Designing an antibody Fv against a fungal A/B barrel protein

The surface this antibody covers is formed by a helical stretch of the target and the β-strand beside it, with aromatic and aliphatic side chains lying between them. The target is a stress-response A/B barrel domain-containing protein from Sordariomycetes, and the sequence shown may be one domain of it. Every structure and outcome here is predicted by a model, and no binding has been measured.

Target: MTITRIGLIALADVAKQEEAVKRFSNFVHDCKKAIASKASKCKVLTDVPGSQAWSVVYEITFANEEDMEYYQTKDPIYQELMKQAAEGKATGFIAVSAEF

Starting Fv: VH: QVQLVQSGAEVKKPGSSVKVSCKASGGKFSNHQFGWVRQAPGQGLEWVGSVLPLFGITNYARKFQGRVTITADKSSNIAYMELTSLRFEDTAVYYCARNWSIPGVIIWRQGLIDMAVWGQGTTVTVSS VL: QSALTQPPSASGSPGQSVTISCTGTYNDNGHFGYVSWYQQHAGKVPKLMIFEVSKRPSGVPDRFSGSKSGNTASLTVSGLQAEDEADYYCSSLVLNGQPSVFGGGTKLTVL

A model of the two together, with the target as the first chain:
Amino acid sequence: MTITRIGLIALADVAKQEEAVKRFSNFVHDCKKAIASKASKCKVLTDVPGSQAWSVVYEITFANEEDMEYYQTKDPIYQELMKQAAEGKATGFIAVSAEF
Amino acid sequence: QVQLVQSGAEVKKPGSSVKVSCKASGGKFSNHQFGWVRQAPGQGLEWVGSVLPLFGITNYARKFQGRVTITADKSSNIAYMELTSLRFEDTAVYYCARNWSIPGVIIWRQGLIDMAVWGQGTTVTVSS
Amino acid sequence: QSALTQPPSASGSPGQSVTISCTGTYNDNGHFGYVSWYQQHAGKVPKLMIFEVSKRPSGVPDRFSGSKSGNTASLTVSGLQAEDEADYYCSSLVLNGQPSVFGGGTKLTVL
């Protein structure tokens, strides 16, 4: 069973959005544990009170939960990427993991 | 059941520093946002800052920028708030709190307003 | 003073409904357009009563309700009981250049 990490990021700056899409789309090439990765700009169509202005969606696929947990907590590229997003211009993110 | 237990009361002189600890138990520490809120005697609640331990992401209220450092130790499940250059007006009860979240879901916001679990508070008194 | 304005006091008799307002002044707070409400009894720690404008945590009675219209959020306490006497604080994200703010608080008195 594969594990997919699915994330949404709220970034208002278009240049930062494009950078994030490039970085997450290439993630499979930066880490041996990732078996697939993709990302895209997005616009959430639901206008619900309290929702974030989500603008980037990403998916990173791992062979198992152990590889996903190690990558999420210890991979220096992912750790730095999320920290840079938060310290820079991102105002929120949400992430889940699903088994397929 | 999640519990937050804070370090004991502190009496400090002006110009010194204080570091308050907040030990979390009964939950997954690294995936939650932890916030610090203070309340001066007879006053309202005031947000100080927050940390998401998973990525080491911090946010500070502008009023405290440059004087506060918030950290987290994932191995011991302890969050810390250090406030330097203490002034008389820093006398307050300092609370730590943890966000509302769903197990297995990571949610971070630039700031923290859904503080579902609160520590007992740490009284910091600044006097000469 | 906070960027969220609450009345300093409110009152009602047992069984009545009381509404406490929380008004922001920001034109662009839609990015962070949800509000939390906290109850604090004298000498006690705050308790989260409402999050994301209108949701109640487990264990909060359904006589506490929240709503928002424009830049004003409201906490309504129906079926007022003596134990509802407390201070109530609203909180919102990223108002006036700060990540989080609290309102000044409202002392609710049960007559």

Numbering is sequential along each chain, and antibody residues are marked VH or VL. At the start, CDR-H2 rests against the helical side and target F93, while CDR-H3 runs along target residues 91 to 96, forming backbone hydrogen bonds. Each round mutates the best design so far, called the parent.

Round 1 introduces VH F55Y and VL G33D, and the model finds binding about as likely as before. VH F55, in CDR-H2, sits among target Y78, Q79, M82 and F93. Tyrosine keeps these contacts and adds a hydrogen bond to Y78, while VL D33 in CDR-L1 presses more closely than glycine against target P49 and G50. The extra contacts bring no evident gain, and the parent stays.

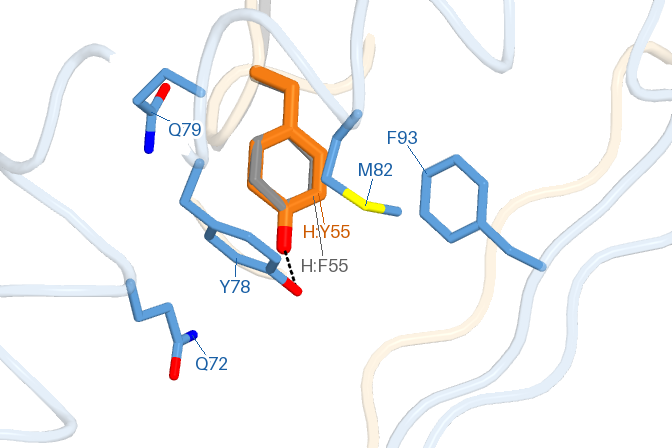
VH F55Y with target Q72, Y78, Q79, M82 and F93, showing the old side chain in gray, the new one in orange and the target in blue. The close-ups each come from a single predicted structure, whose polar contacts are dashed; a bond that most other predictions lack is treated as absent in the text.

Round 2 makes VH V105L and VH M115I, both in CDR-H3. The predicted likelihood of binding is essentially unchanged. VH V105 lies against target I94 and V96, whereas leucine only grazes A95 and V96, and VH position 115 makes no lasting contact with either side chain. Close packing at VH 105 appears dispensable, but neither mutation is kept.

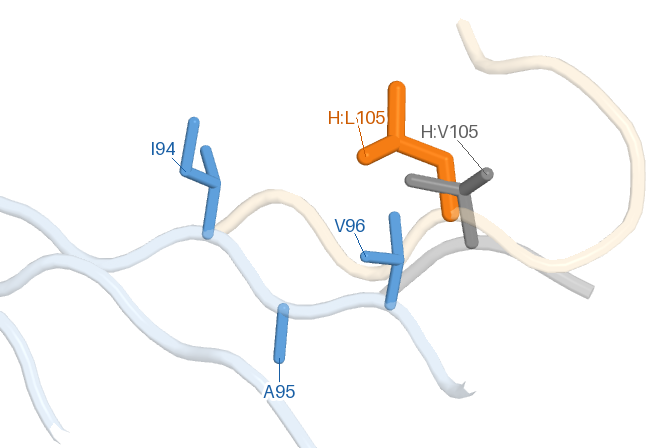
VH V105L beside target I94, A95 and V96.

In round 3, VH N31D and VH I57P give a design that is less likely to bind, by the model. VH N31 in CDR-H1 has only a faint contact with target Q72, which aspartate loses. VH I57 in CDR-H2 covers target K83, A86 and F93, but proline reaches only A86. VH L54 also loses its backbone hydrogen bond to target Q79, and VH W108 its contact with A86, although VH I106 gains one with F93. A short, rigid proline plausibly unsettles the loop, though the two mutations are not separated.

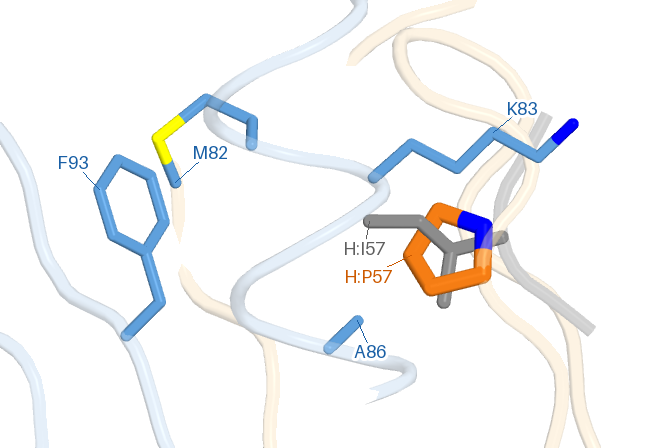
VH I57P with target M82, K83, A86 and F93.

Round 4 pairs VH I107T with VH Q110P in CDR-H3, and the model rates this design more likely to bind. Threonine only brushes target F93 and I94, where isoleucine rested firmly on I94. Proline stays against target T91 but loses the backbone hydrogen bond that glutamine made to it, and VH W108 loses its T91 contact too. These losses do not explain the gain. Proline may help hold the loop in shape, but neither mutation is tested alone. Both pass into the new parent.

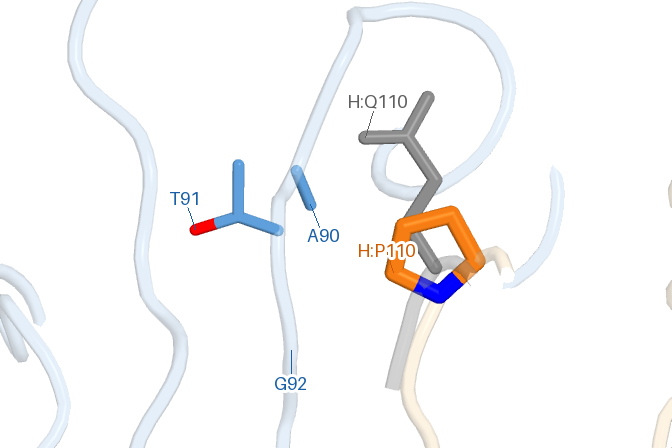
VH Q110P beside target A90, T91 and G92.

Round 5 tries VH L54F and VH F55M, which leave the Fv far less likely to bind in the prediction. In the parent, VH L54 touches target Q72 and hydrogen-bonds through the backbone to Q79, while VH F55 lies between the helix and F93. The model cannot place the variant reliably, so its contacts are unknown. Added bulk at VH 54, the missing ring at VH 55, or both could be responsible.

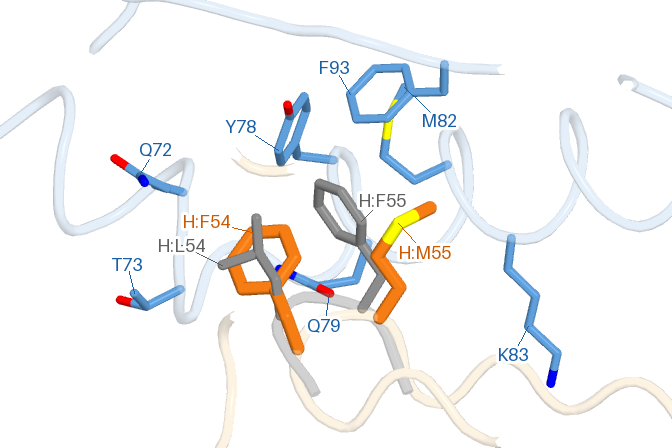
VH L54F and F55M with target Q72, T73, Y78, Q79, M82, K83 and F93.

With VH I57D and VH R109T in round 6, the modelled likelihood of binding falls sharply. No dependable binding arrangement emerges. VH R109 in CDR-H3 only skims target Q52, T91 and G92 in the parent, so suspicion falls more on VH 57. Aspartate there would put a charge against the nonpolar target residues A86 and F93, a cost that nearby K83 may not offset.

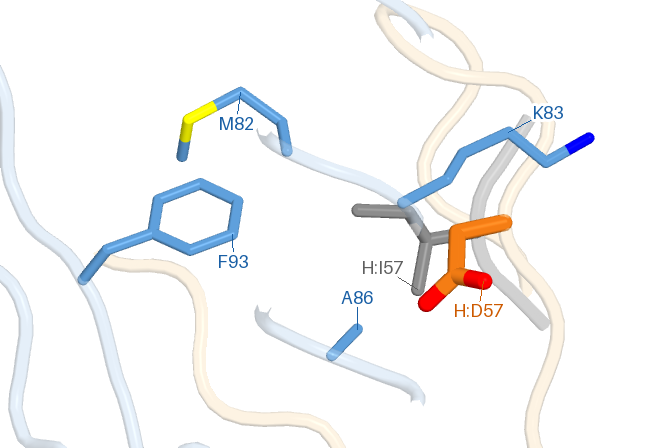
VH I57D, laid onto the parent's pose, with target M82, K83, A86 and F93.

Round 7 combines VH N31H and VH W108A. By the model, binding becomes much less likely. The parent's VH W108, in CDR-H3, spreads its indole across target A86, A90, G92 and F93 and shares a backbone hydrogen bond with F93. The small target side chains leave room for a broad ring, which alanine cannot replace. The variant's position is uncertain, and the lost ring seems a likelier cause than the change at the peripheral VH N31.

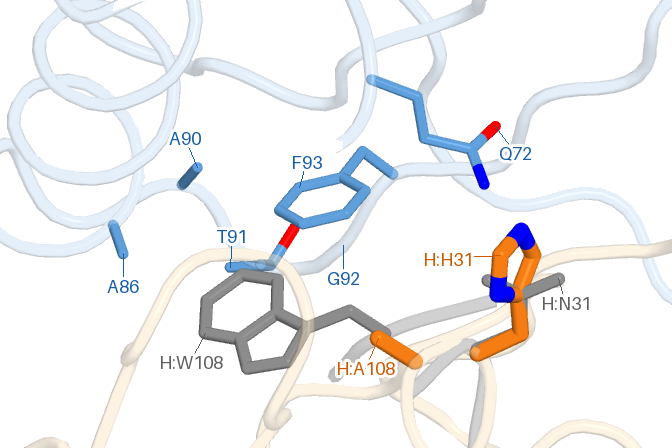
VH W108A and N31H, laid onto the parent's pose, with target Q72, A86, A90, T91, G92 and F93.

Round 8 makes VH W108T and VL Y34G, and this design too is far less likely to bind, according to the model. Threonine is too small to cover the tryptophan's patch, and glycine removes the CDR-L1 ring that lay on target G50 and Q52. With two aromatic contacts removed and no trustworthy complex predicted, the blame cannot be divided.

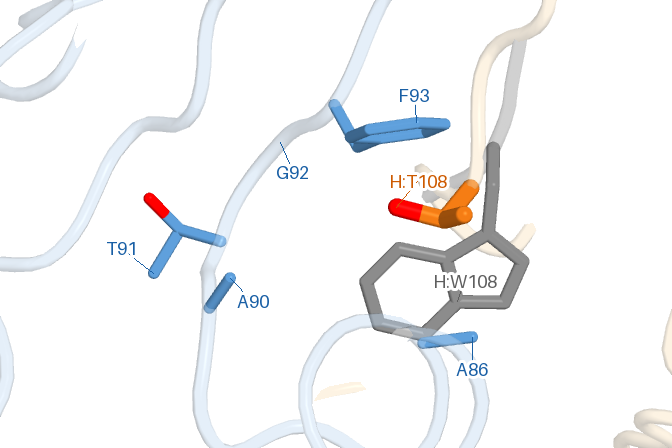
VH W108T with target A86, A90, T91, G92 and F93.

The round 9 mutations, VH F55E and VH G104R, make predicted binding much less likely. Of the phenylalanine's partners, glutamate keeps only target M82. VH L54 loses its hydrogen bond to target Q79, and VH I57 its contact with K83. In CDR-H3, arginine merely grazes target A95 and V96, as glycine did. The damage centers on CDR-H2, suggesting that a carboxylate is a poor substitute for a ring between target Y78 and F93.

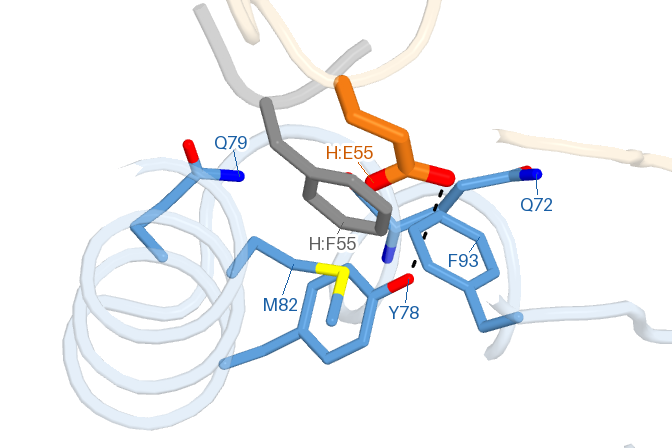
VH F55E with target Q72, Y78, Q79, M82 and F93.

Round 10 brings VH G56T and VH R109Y, and the Fv is about as likely to bind as its parent, by the model. Threonine, like glycine, only brushes target K83, while tyrosine settles against target G92 in place of arginine's faint contacts. Arginine thus seems unnecessary at VH 109, which fits the reading of round 6. The parent is retained.

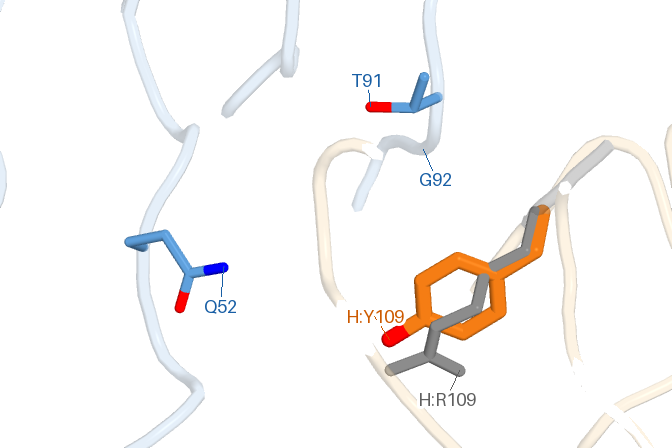
VH R109Y near target Q52, T91 and G92.

In round 11, VH V105I and VH W108F yield a variant that the model judges far less likely to bind. It finds no reliable placement. Isoleucine is a modest change for the valine on target I94 and V96, where leucine was tolerated. Phenylalanine is the stronger suspect, since its single ring may be too small to span the target from A86 to F93.

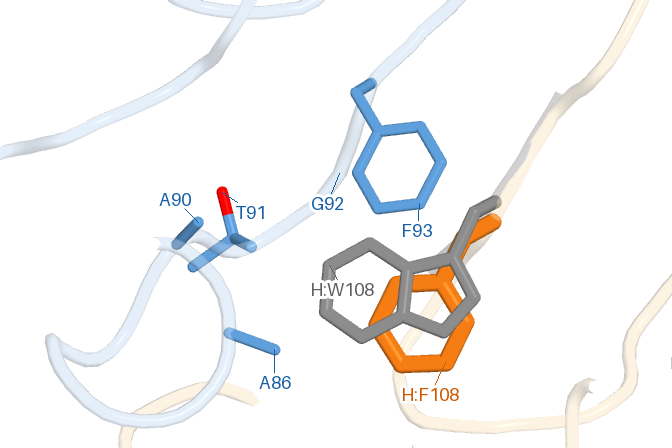
VH W108F with target A86, A90, T91, G92 and F93.

Round 12 joins VH L52H to VH F55Y in CDR-H2, and binding becomes more likely in the model. Histidine gives up the leucine's contact with target F93. Tyrosine holds target Y78, M82 and F93, without the close contact to Q79 or the hydrogen bond seen in round 1. The contacts offer no clear reason for the gain. VH F55Y earlier came with a different partner and parent, so histidine cannot be credited alone. Both mutations are carried forward.

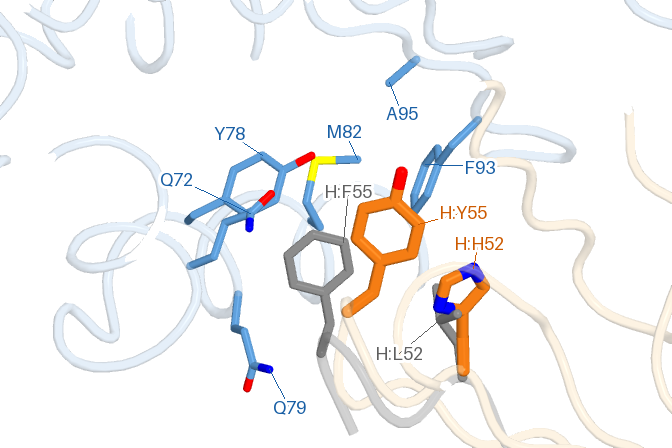
VH F55Y and L52H with target Q72, Y78, Q79, M82, F93 and A95.

Round 13 tests VH P53I and VL L95M, giving a design less likely to bind, by the model. Isoleucine loses the proline's faint contact with target Q79, and VL 95 in CDR-L3 stays off the target. New hydrogen bonds from VH N31 to target Q72 and from VH Y55 to target Y78 do not prevent the decline. The proline may support the shape of CDR-H2.

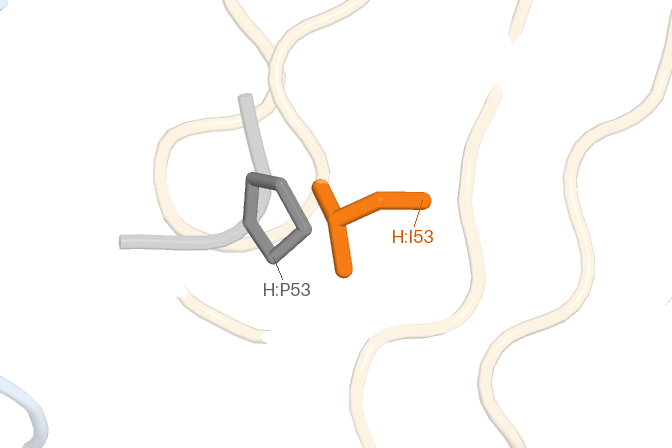
VH P53I, with no target residue close enough to be drawn.

Round 14 introduces VL F32Y and VL L95K, with little change in the predicted likelihood of binding. Tyrosine in CDR-L1 reaches target T91, which phenylalanine did not, while lysine, like leucine, makes no lasting contact. VL N29 gains a backbone hydrogen bond to target G50, and VL H31 meets target A53 and W54. This wider footprint brings no evident advantage and is not kept.

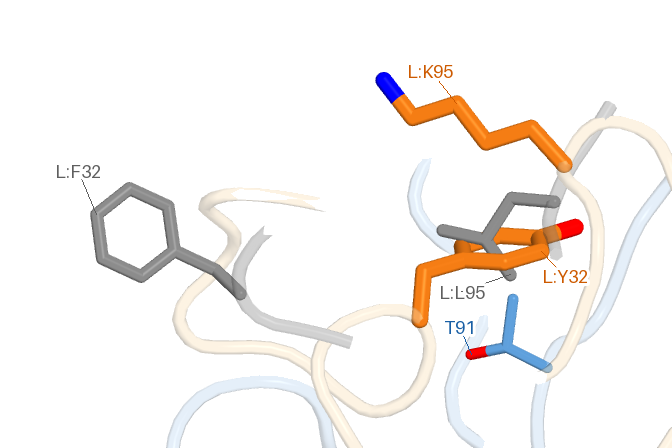
VL F32Y and L95K with target T91, the parent laid onto the new pose.

Round 15 combines VH W108F with VL H31Y. The model finds this Fv much less likely to bind and cannot settle on a complex. VL H31 has no lasting target contact in the parent, whereas VH W108 covers target A86, A90, G92 and F93. Phenylalanine has now fared badly with two different partners, strengthening the inference that the full indole matters.

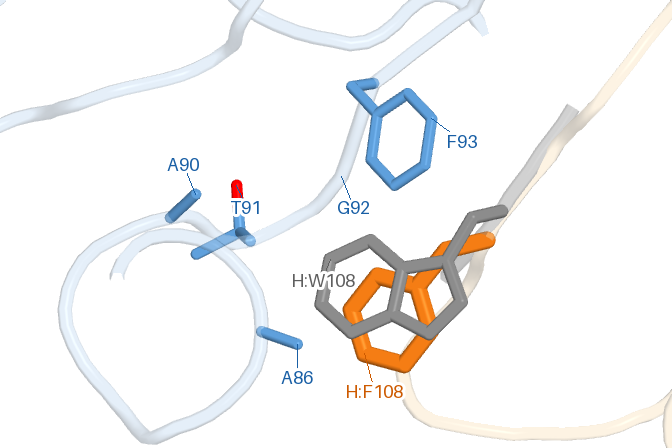
VH W108F against target A86, A90, T91, G92 and F93.

The best design is the one from round 12, carrying VH L52H, F55Y, I107T and Q110P. By the model, it is far more likely to bind than the starting Fv, and its interface is predicted with confidence.

Final Fv: VH: QVQLVQSGAEVKKPGSSVKVSCKASGGKFSNHQFGWVRQAPGQGLEWVGSVHPLYGITNYARKFQGRVTITADKSSNIAYMELTSLRFEDTAVYYCARNWSIPGVITWRPGLIDMAVWGQGTTVTVSS VL: QSALTQPPSASGSPGQSVTISCTGTYNDNGHFGYVSWYQQHAGKVPKLMIFEVSKRPSGVPDRFSGSKSGNTASLTVSGLQAEDEADYYCSSLVLNGQPSVFGGGTKLTVL

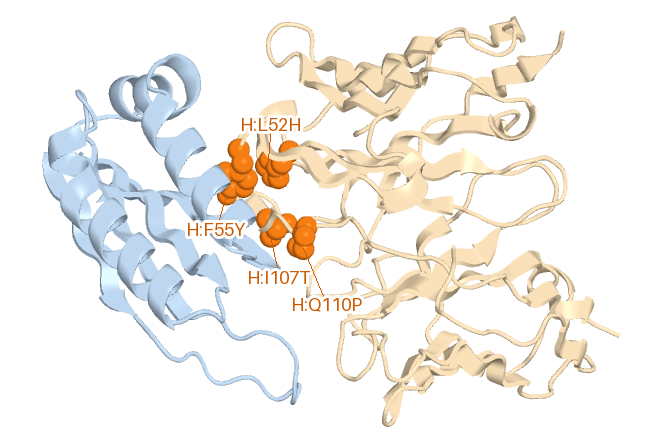
The final complex, with the target in pale blue, the Fv in pale orange and the side chains that differ from the start as orange spheres.

For this target, the predictions favor a heavy-chain grip around target F93. They call for tryptophan at VH 108 over target A86, A90, G92 and F93, an aromatic ring at VH 55 against Y78, M82 and F93, and isoleucine at VH 57 against M82, K83, A86 and F93. VH L54 adds contacts with target Q72 and Y78 and a backbone hydrogen bond to Q79. Along the strand, VH I106 and W108 form backbone hydrogen bonds with target A95 and F93, VH V105 and T107 meet I94, and VH P110 rests on T91.

Although every mutation was tested in a pair, the predictions argue against shrinking VH 108, removing the ring at VH 55, placing acidic residues at VH 55 or 57, putting proline at VH 57, and replacing VH P53. They give little reward for extra contacts at the rim.